The most distinctive residue of this site on Baseplate protein X is the N-terminal methionine, whose backbone hydrogen-bonds to the light chain of the binder, an antibody Fv. Every structure and every effect on binding described here is computed, not measured.

Target: MTIYISKEGDQIDDIAYRYYNGMPGAYEAVLKANRGLSSRPHPLEAGVEIQLPPLEPPAETQEINLWD

Starting design: VH: QVQLVESGGGVVRPGRSLRLSCAASGFTISDNFMNWVRQAPGKGLEWVAYISSGQSFIYYRDSVKGRFTISRDDSKNTLYLQMNSLRTEDTAVYYCARGELVPLKDGIYDLKMDVWGLGTTVTVSS VL: DIVMTQSPLSLSVTPGEPASISCRSSQSLLDFEGNNRLDWYLQKPGHSPQLLIYLASNRFSGVPDRFSGSGSGTEYTLKISRVEAEDVGVYYCMQTDQFPLTFGQGTKLEIK

The two are predicted to dock like this:
Amino acid sequence: MTIYISKEGDQIDDIAYRYYNGMPGAYEAVLKANRGLSSRPHPLEAGVEIQLPPLEPPAETQEINLWD
Amino acid sequence: QVQLVESGGGVVRPGRSLRLSCAASGFTISDNFMNWVRQAPGKGLEWVAYISSGQSFIYYRDSVKGRFTISRDDSKNTLYLQMNSLRTEDTAVYYCARGELVPLKDGIYDLKMDVWGLGTTVTVSS
Amino acid sequence: DIVMTQSPLSLSVTPGEPASISCRSSQSLLDFEGNNRLDWYLQKPGHSPQLLIYLASNRFSGVPDRFSGSGSGTEYTLKISRVEAEDVGVYYCMQTDQFPLTFGQGTKLEIK
């Protein structure tokens, strides 16, 4: 479990986007791993402990072949 | 000198309760993540519970959820493990361990258990 | 839960010879920043565990340089370049990637 310590003015969605390189579902995964985080005042104060859970990349969606 | 000392172990019958204490010296427990790890006789290490520095995150292994409660009292610089409904399978040496934050980059940290106590023995038998 | 599997479970080594201990995880311990979330511990006979290696390859303070860690993803190795009598004990790998934290079964190192 990766630990992030917030800086003054951080927003959870920005943290998740940056750490997970924009992976879909990252924000929801962070909220699930951090009970009560969504209830905190936003933007965050400095020093908030945020656990960044491991994510598996989403299963690759098979491309639809438009030529068939 | 950084030290952790556990106490409160003993011999009890199944279904009884014990409260373990872990007194810290040489550092402030409130600035650290803390763990309980146990070791059954002749067996390997087994992580039991974790509490974050702000007490916002508490995790338990599944076999102790609902029976054990990890807590700390920062004014006494002491970590606790309340163990209720004890079972023979809970027989072990219980260690407390300091989880030190390892800075990586851009507010990212890792956790390592760098200081361990001496252990306290819990025996649950009829 | 991430299952950690060590091999061998027991190792008998002549003093001055190298030793190697493997640890395999049931899923990758590599995070998005490229860190391998695996630690190594030594428990000497009659003692509590002590940290040797963190993040797969970093020696903890005071650990001799004959100890080294390597690996990535699901496969990790602890090496001792020249085993000494004081290295006797049980070696554990532990993943720090997700809760519950899990240890390998341990590898007992003995001197021949």
């Amino acid at each position: 479990m990766t630990i992030y310590i917030s800086k003054e003015g951080d927003q959870i969605d920005d943290i998740a986007y940056r750490y997970y390189n924009g992976m879909p579902g990252a924000y929801e995964a962070v909220l699930k791993a951090n009970r009560g985080l969504s209830s905190r005042p936003h933007p965050l104060e400095a020093g908030v402990e945020i656990q960044l859970p491991p994510l598996e990349p989403p299963a690759e969606t098979q491309e639809i072949n438009l030529w068939d | 000198q950084v030290q952790l000392v556990e106490s409160g172990g003993g011999v009890v019958r199944p279904g009884r309760s014990l409260r373990l204490s872990c007194a810290a010296s040489g550092f402030t427990i409130s600035d650290n993540f803390m763990n309980w790890v146990r070791q059954a006789p002749g067996k390997g290490l087994e992580w039991v519970a974790y509490i974050s520095s702000g007490q916002s995150f508490i995790y338990y292994r599944d076999s102790v959820k609902g029976r054990f409660t990890i807590s700390r009292d920062d004014s006494k610089n002491t970590l606790y493990l309340q163990m209720n409904s004890l079972r023979t399978e809970d027989t072990a040496v219980y260690y407390c361990a300091r989880g030190e934050l390892v800075p990586l980059k851009d507010g990212i940290y890792d956790l390592k258990m760098d200081v361990w106590g001496l252990g306290t023995t819990v025996t649950v038998s009829s | 839960d991430i299952v950690m599997t060590q091999s061998p479970l027991s190792l008998s080594v002549t003093p001055g010879e190298p030793a190697s201990i493997s640890c395999r995880s049931s899923q990758s311990l590599l995070d998005f920043e490229g860190n391998n979330r695996l630690d190594w511990y030594l428990q000497k006979p009659g003692h509590s565990p002590q940290l040797l290696i963190y993040l797969a390859s970093n020696r903890f303070s005071g650990v001799p340089d004959r100890f080294s860690g390597s690996g990535s993803g699901t496969e990790y190795t602890l090496k001792i370049s020249r085993v000494e009598a004081e290295d006797v004990g049980v070696y554990y790998c532990m993943q720090t990637d997700q809760f519950p934290l899990t240890f390998g079964q341990g590898t007992k190192l003995e001197i021949k």

Numbering runs sequentially along each chain, not by an antibody scheme. Binder residues are labelled heavy or light, and unlabelled residues belong to the target.

At the start, CDR-H3 pairs with the target's first strand through backbone hydrogen bonds to I3 and I5. CDR-H2 meets E49 and Q51 on another strand, CDR-L1 lies against Y19 and Y20 on a helix, and CDR-L3 holds M1.

## Step 1: heavy G107V

With heavy G107V, predicted binding deteriorates versus the running best, here the starting design. The glycine sits in CDR-H3 and makes the backbone hydrogen bond to I5, whereas the valine cannot be placed reliably. A branched side chain may crowd the strand pairing, though that is only an inference. The glycine stays.

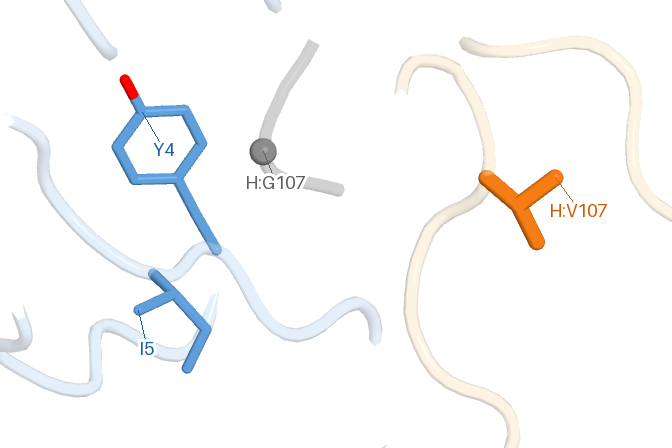
Heavy G107V laid onto the earlier design's pose, with the old residue in gray, the new side chain in orange and target Y4 and I5 in blue. Only one of the repeated predictions is pictured each time, with dashes for its possible hydrogen bonds; the text goes by what most predictions agree on, which may be fewer bonds.

## Step 2: heavy S52T

The short version for heavy S52T: no change in binding is expected. This CDR-H2 serine hydrogen-bonds to E49, and threonine, which keeps the hydroxyl, does the same. The backbone of heavy S53 also gains a bond to E49, without evident benefit, and the mutation is not kept.

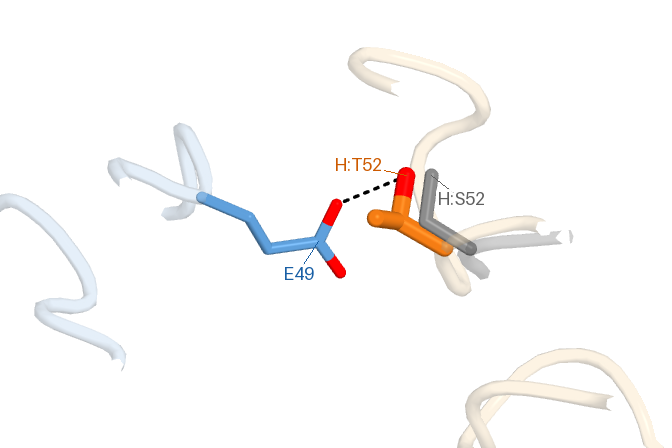
Heavy S52T beside target E49.

## Step 3: heavy G107D

In the prediction, heavy G107D appears to be neutral. As with valine, the geometry is uncertain, so we cannot tell whether the glycine's backbone bond to I5 survives. Merely having a side chain here does not seem to be costly, but the contacts do not explain why aspartate is tolerated. Glycine is retained.

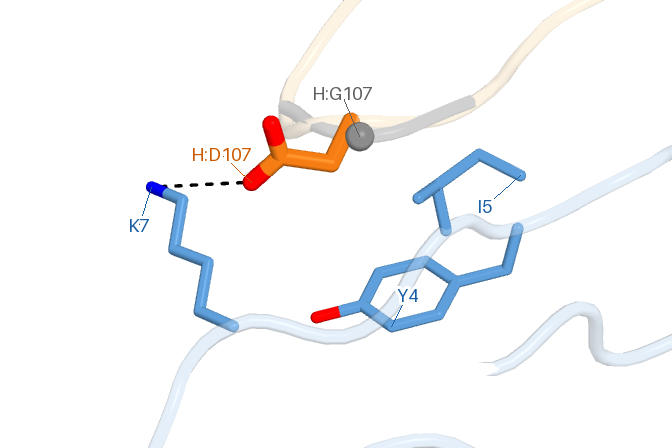
Heavy G107D with target Y4, I5 and K7.

## Step 4: heavy S53I

With heavy S53I, the binder is predicted to hold the target about as firmly. The serine's hydrogen bond from CDR-H2 to E49 goes, and isoleucine only grazes I5 and E49, while heavy D106 gains a salt bridge to K7. Either these changes offset each other or the hydroxyl matters little. The running best is unchanged.

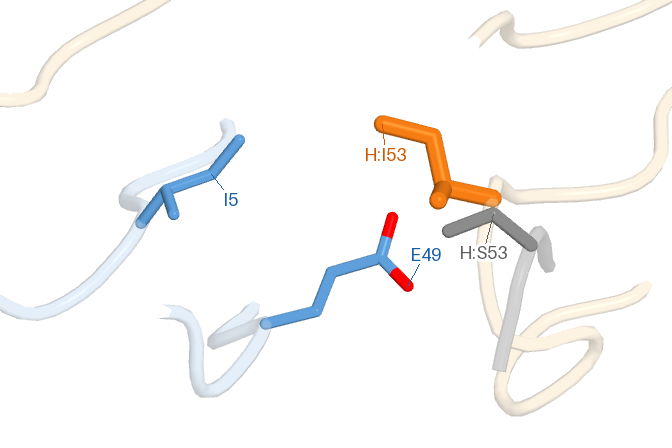
Heavy S53I with target I5 and E49.

## Step 5: heavy F33V

In this model, heavy F33V appears to leave the binder no better or worse. The CDR-H1 phenylalanine rests on I3, while the shorter valine makes no lasting contact. The hydrogen bonds from heavy S52 to E49 and heavy Y59 to Q51 also disappear, which suggests some slack on this side of the interface. The mutation is set aside.

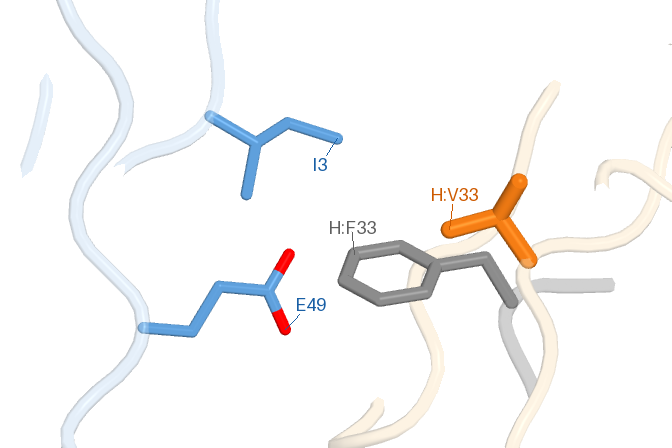
Heavy F33V with target I3 and E49.

## Step 6: light D31I

For light D31I, computed binding holds steady versus the running best. The CDR-L1 aspartate only brushes T2 and Y19, and isoleucine has no consistent partner on the target. Elsewhere, heavy D106 gains a salt bridge to K7 and light R37 a hydrogen bond to the M1 backbone, with no net benefit. Aspartate stays.

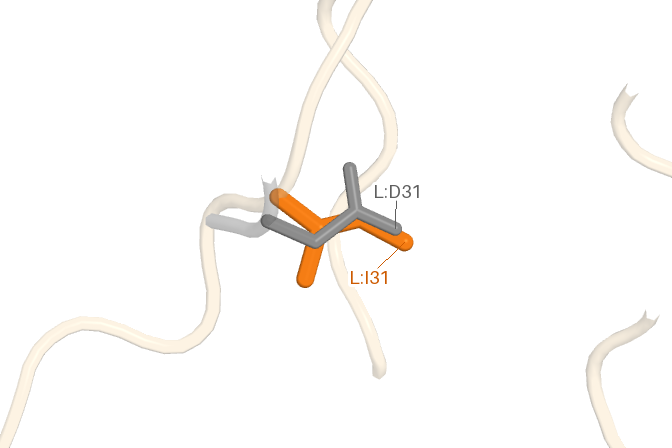
Light D31I, with the old binder laid onto the new pose and no target residue near enough to draw.

## Step 7: heavy S52R

The short version for heavy S52R: worse predicted binding. An arginine near E49 might suggest a salt bridge, but the serine's hydrogen bond gives way to an arrangement the model cannot settle. Since threonine is tolerated, the position probably has room for a small hydroxyl side chain and not a long charged one. Serine remains.

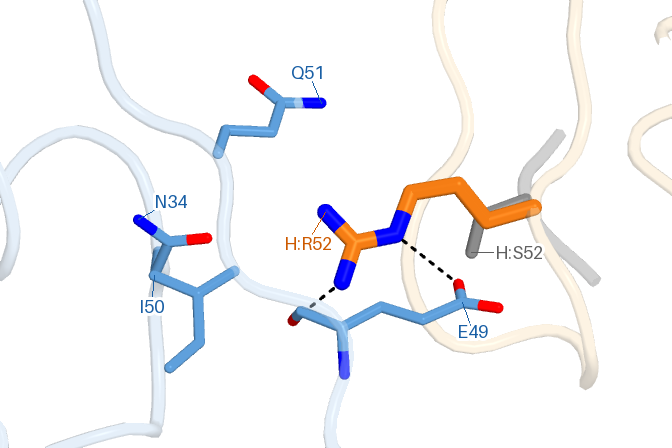
Heavy S52R with target N34, E49, I50 and Q51.

## Step 8: heavy G107I

As modelled, heavy G107I appears to compromise binding. Where glycine bonds to the I5 backbone, isoleucine has no dependable placement. Valine and isoleucine both do worse while aspartate does not, so the likely trouble is hydrophobic, beta-branched bulk beside the paired backbones. The starting design is still the running best.

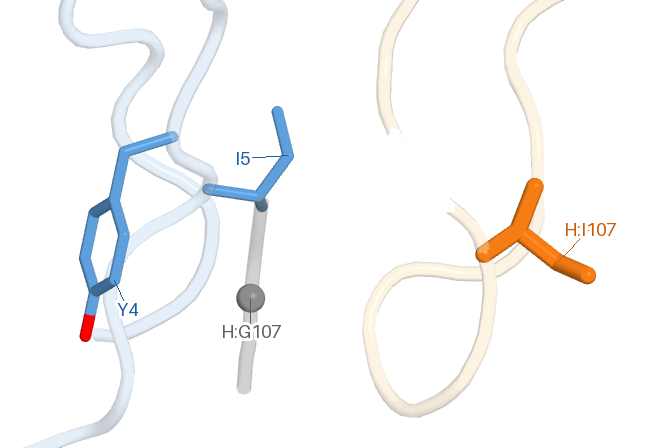
Heavy G107I laid onto the earlier design's pose, with target Y4 and I5.

## Step 9: heavy I108F

With heavy I108F, the binder is predicted to hold the target far more firmly. The CDR-H3 isoleucine lies against T2, Y4 and Y19. Phenylalanine keeps those partners and also reaches I15 and L52. The larger, flat ring seems to fill a hydrophobic recess between the target's strands and helix that isoleucine only partly occupies. This becomes the running best.

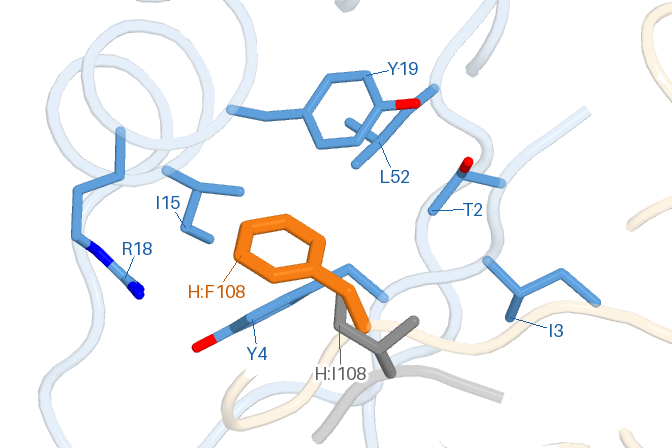
Heavy I108F among target T2, I3, Y4, I15, R18, Y19 and L52.

## Step 10: heavy S53A/light F32P

In this model, heavy S53A/light F32P appears to leave the binder better at binding the target. Heavy A53 lacks the hydroxyl that bonded to E49 but reaches that residue through its backbone. In CDR-L1, light F32 lies against Y20, M23, L55 and P57 in the running best; proline instead sits against Y19 and Y20 and makes a backbone hydrogen bond to N21. Heavy G107 loses its bond to I5.

Proline may stiffen the loop in a shape that suits the helix, but neither mutation is tested alone, so the credit cannot be divided. Both are carried forward.

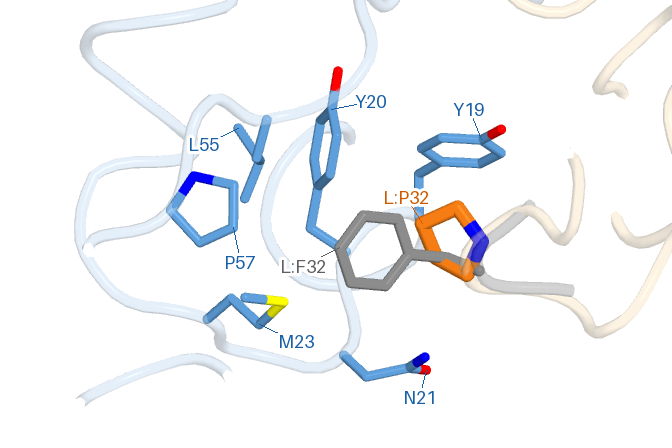
Light F32P with target Y19, Y20, N21, M23, L55 and P57.

## Step 11: light R37E

With light R37E, predicted binding stays level with the running best. The CDR-L1 arginine hydrogen-bonds to T2 and Y19, and glutamate keeps only the bond to T2. Meanwhile Q51 switches its hydrogen bond from heavy Y50 to heavy Y59. A threonine hydroxyl can both donate and accept, which may be why reversing the charge is tolerated. Arginine is kept.

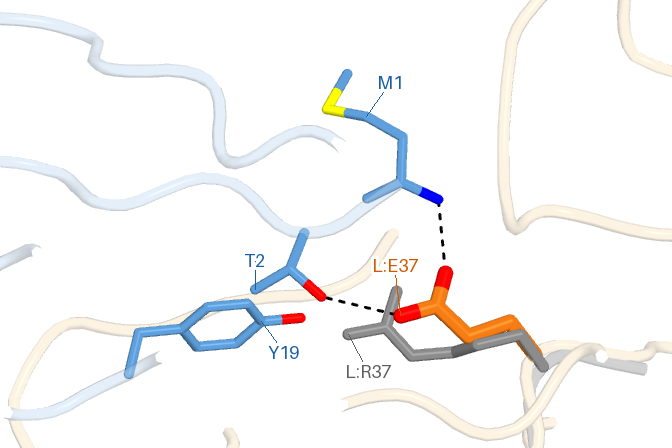
Light R37E with target M1, T2 and Y19.

## Step 12: light D31T

The short version for light D31T: binding is expected to be worse. Aspartate skims T2 and Y19, and threonine skims only Y19, while hydrogen bonds return from heavy Y59 to Q51 and from heavy G107 to I5. These contacts do not account for the loss, especially as isoleucine is neutral here in the starting design. The mutation is dropped.

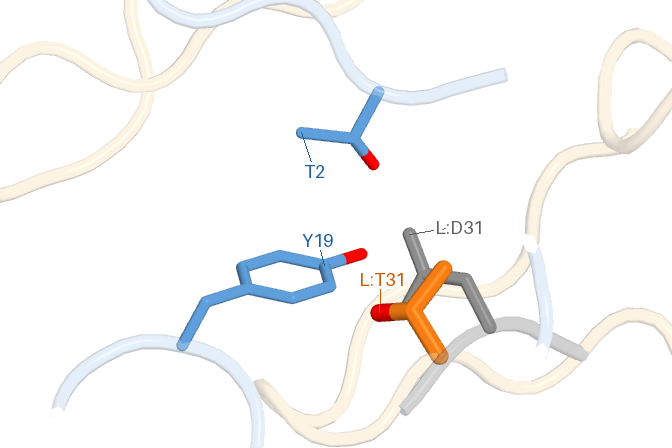
Light D31T with target T2 and Y19.

## Step 13: light E33L

In the prediction, light E33L appears to boost binding. Both side chains lean on Y19 from CDR-L1, but leucine offers the ring a nonpolar surface and plausibly avoids the cost of partly burying a charge. Heavy F108 now also touches R18, and heavy Y59 rests against Q51, taking over the hydrogen bond from heavy Y50. These shifts may contribute too. The leucine joins the running best.

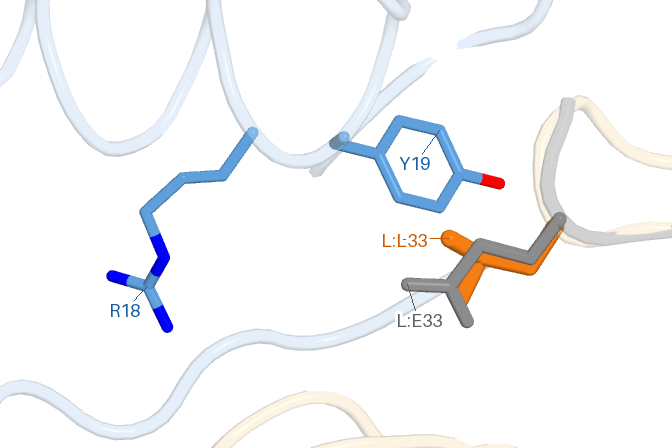
Light E33L with target R18 and Y19.

## Step 14: light D97T

With light D97T, the modelled binder holds the target about as firmly. This CDR-L3 position bonds to M1 backbone to backbone, and threonine does so just as aspartate does, which probably explains the indifference. Heavy Y59 loses its hold on Q51 at no apparent cost. Aspartate stays.

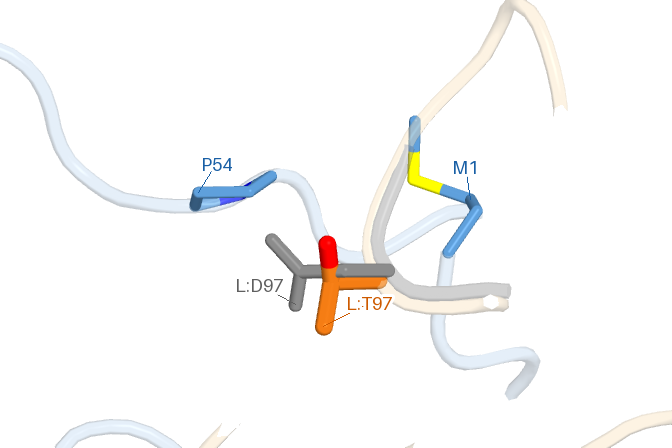
Light D97T with target M1 and P54.

## Step 15: heavy G54K

In this model, heavy G54K appears to leave binding much as it is. Lysine keeps the CDR-H2 glycine's backbone bond to E49, lies along G47 and E49, and hydrogen-bonds to the G47 backbone. Heavy S56 also engages E49 and heavy F57 reaches I50, while heavy L111 leaves I3. The new polar contacts may do little more than replace bonds to water. The mutation is not adopted.

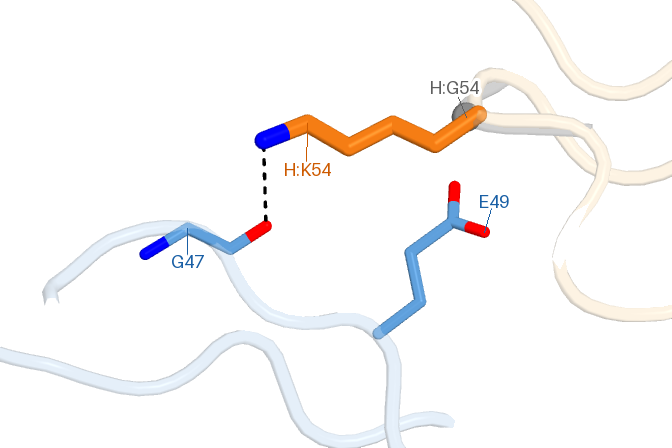
Heavy G54K with target G47 and E49.

## Step 16: heavy G54K/light R37E

For heavy G54K/light R37E, computed binding holds steady versus the running best. The lysine again keeps the backbone bond to E49 and adds one to G47, with the same gains at heavy S56 and heavy F57. Light E37 preserves the arginine's hydrogen bond to T2 but not its packing there. Mutations that are neutral separately prove neutral together, and neither is kept.

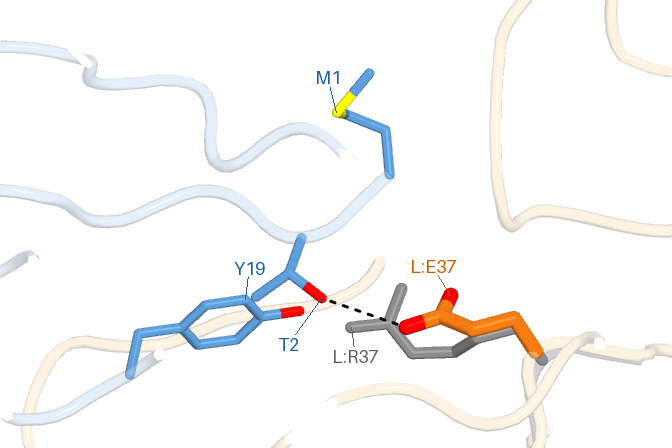
Light R37E in the paired variant, with target M1, T2 and Y19.

## The resulting design

The overall best is the design from step 13, carrying heavy S53A/I108F and light F32P/E33L. It is predicted to bind far better than the start, and its interface is modelled with confidence.

Final design: VH: QVQLVESGGGVVRPGRSLRLSCAASGFTISDNFMNWVRQAPGKGLEWVAYISAGQSFIYYRDSVKGRFTISRDDSKNTLYLQMNSLRTEDTAVYYCARGELVPLKDGFYDLKMDVWGLGTTVTVSS VL: DIVMTQSPLSLSVTPGEPASISCRSSQSLLDPLGNNRLDWYLQKPGHSPQLLIYLASNRFSGVPDRFSGSGSGTEYTLKISRVEAEDVGVYYCMQTDQFPLTFGQGTKLEIK

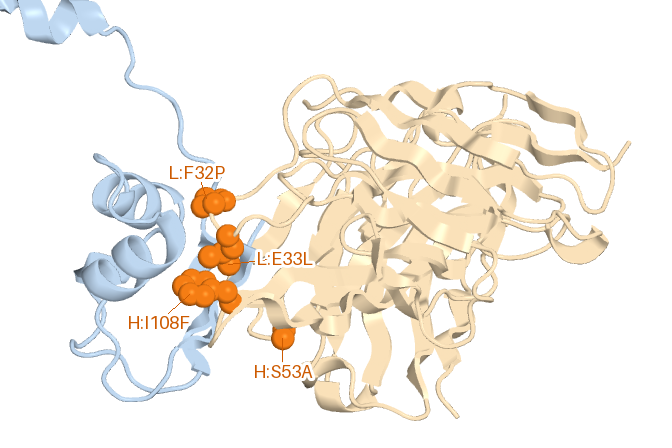
The whole final complex, with the target in pale blue, the binder in pale orange and side chains that differ from the start as orange spheres.

## What this target wants

The predictions favor nonpolar packing around Y19 above all. That means an aromatic ring at heavy 108, reaching I15 and L52, and leucine rather than glutamate at light 33. Proline at light 32 with alanine at heavy 53 is favored as a pair.

Backbone hydrogen bonds set the register, from heavy G107 and heavy Y109 to I5 and I3, and from light T96 and light D97 to M1. A small hydroxyl side chain at heavy 52 suits E49, and either arginine or glutamate at light 37 can bond to T2.

The predictions disfavor valine or isoleucine at heavy 107, arginine at heavy 52 and, for unclear reasons, threonine at light 31. Extra polar contacts around G47 and E49 bring no computed gain.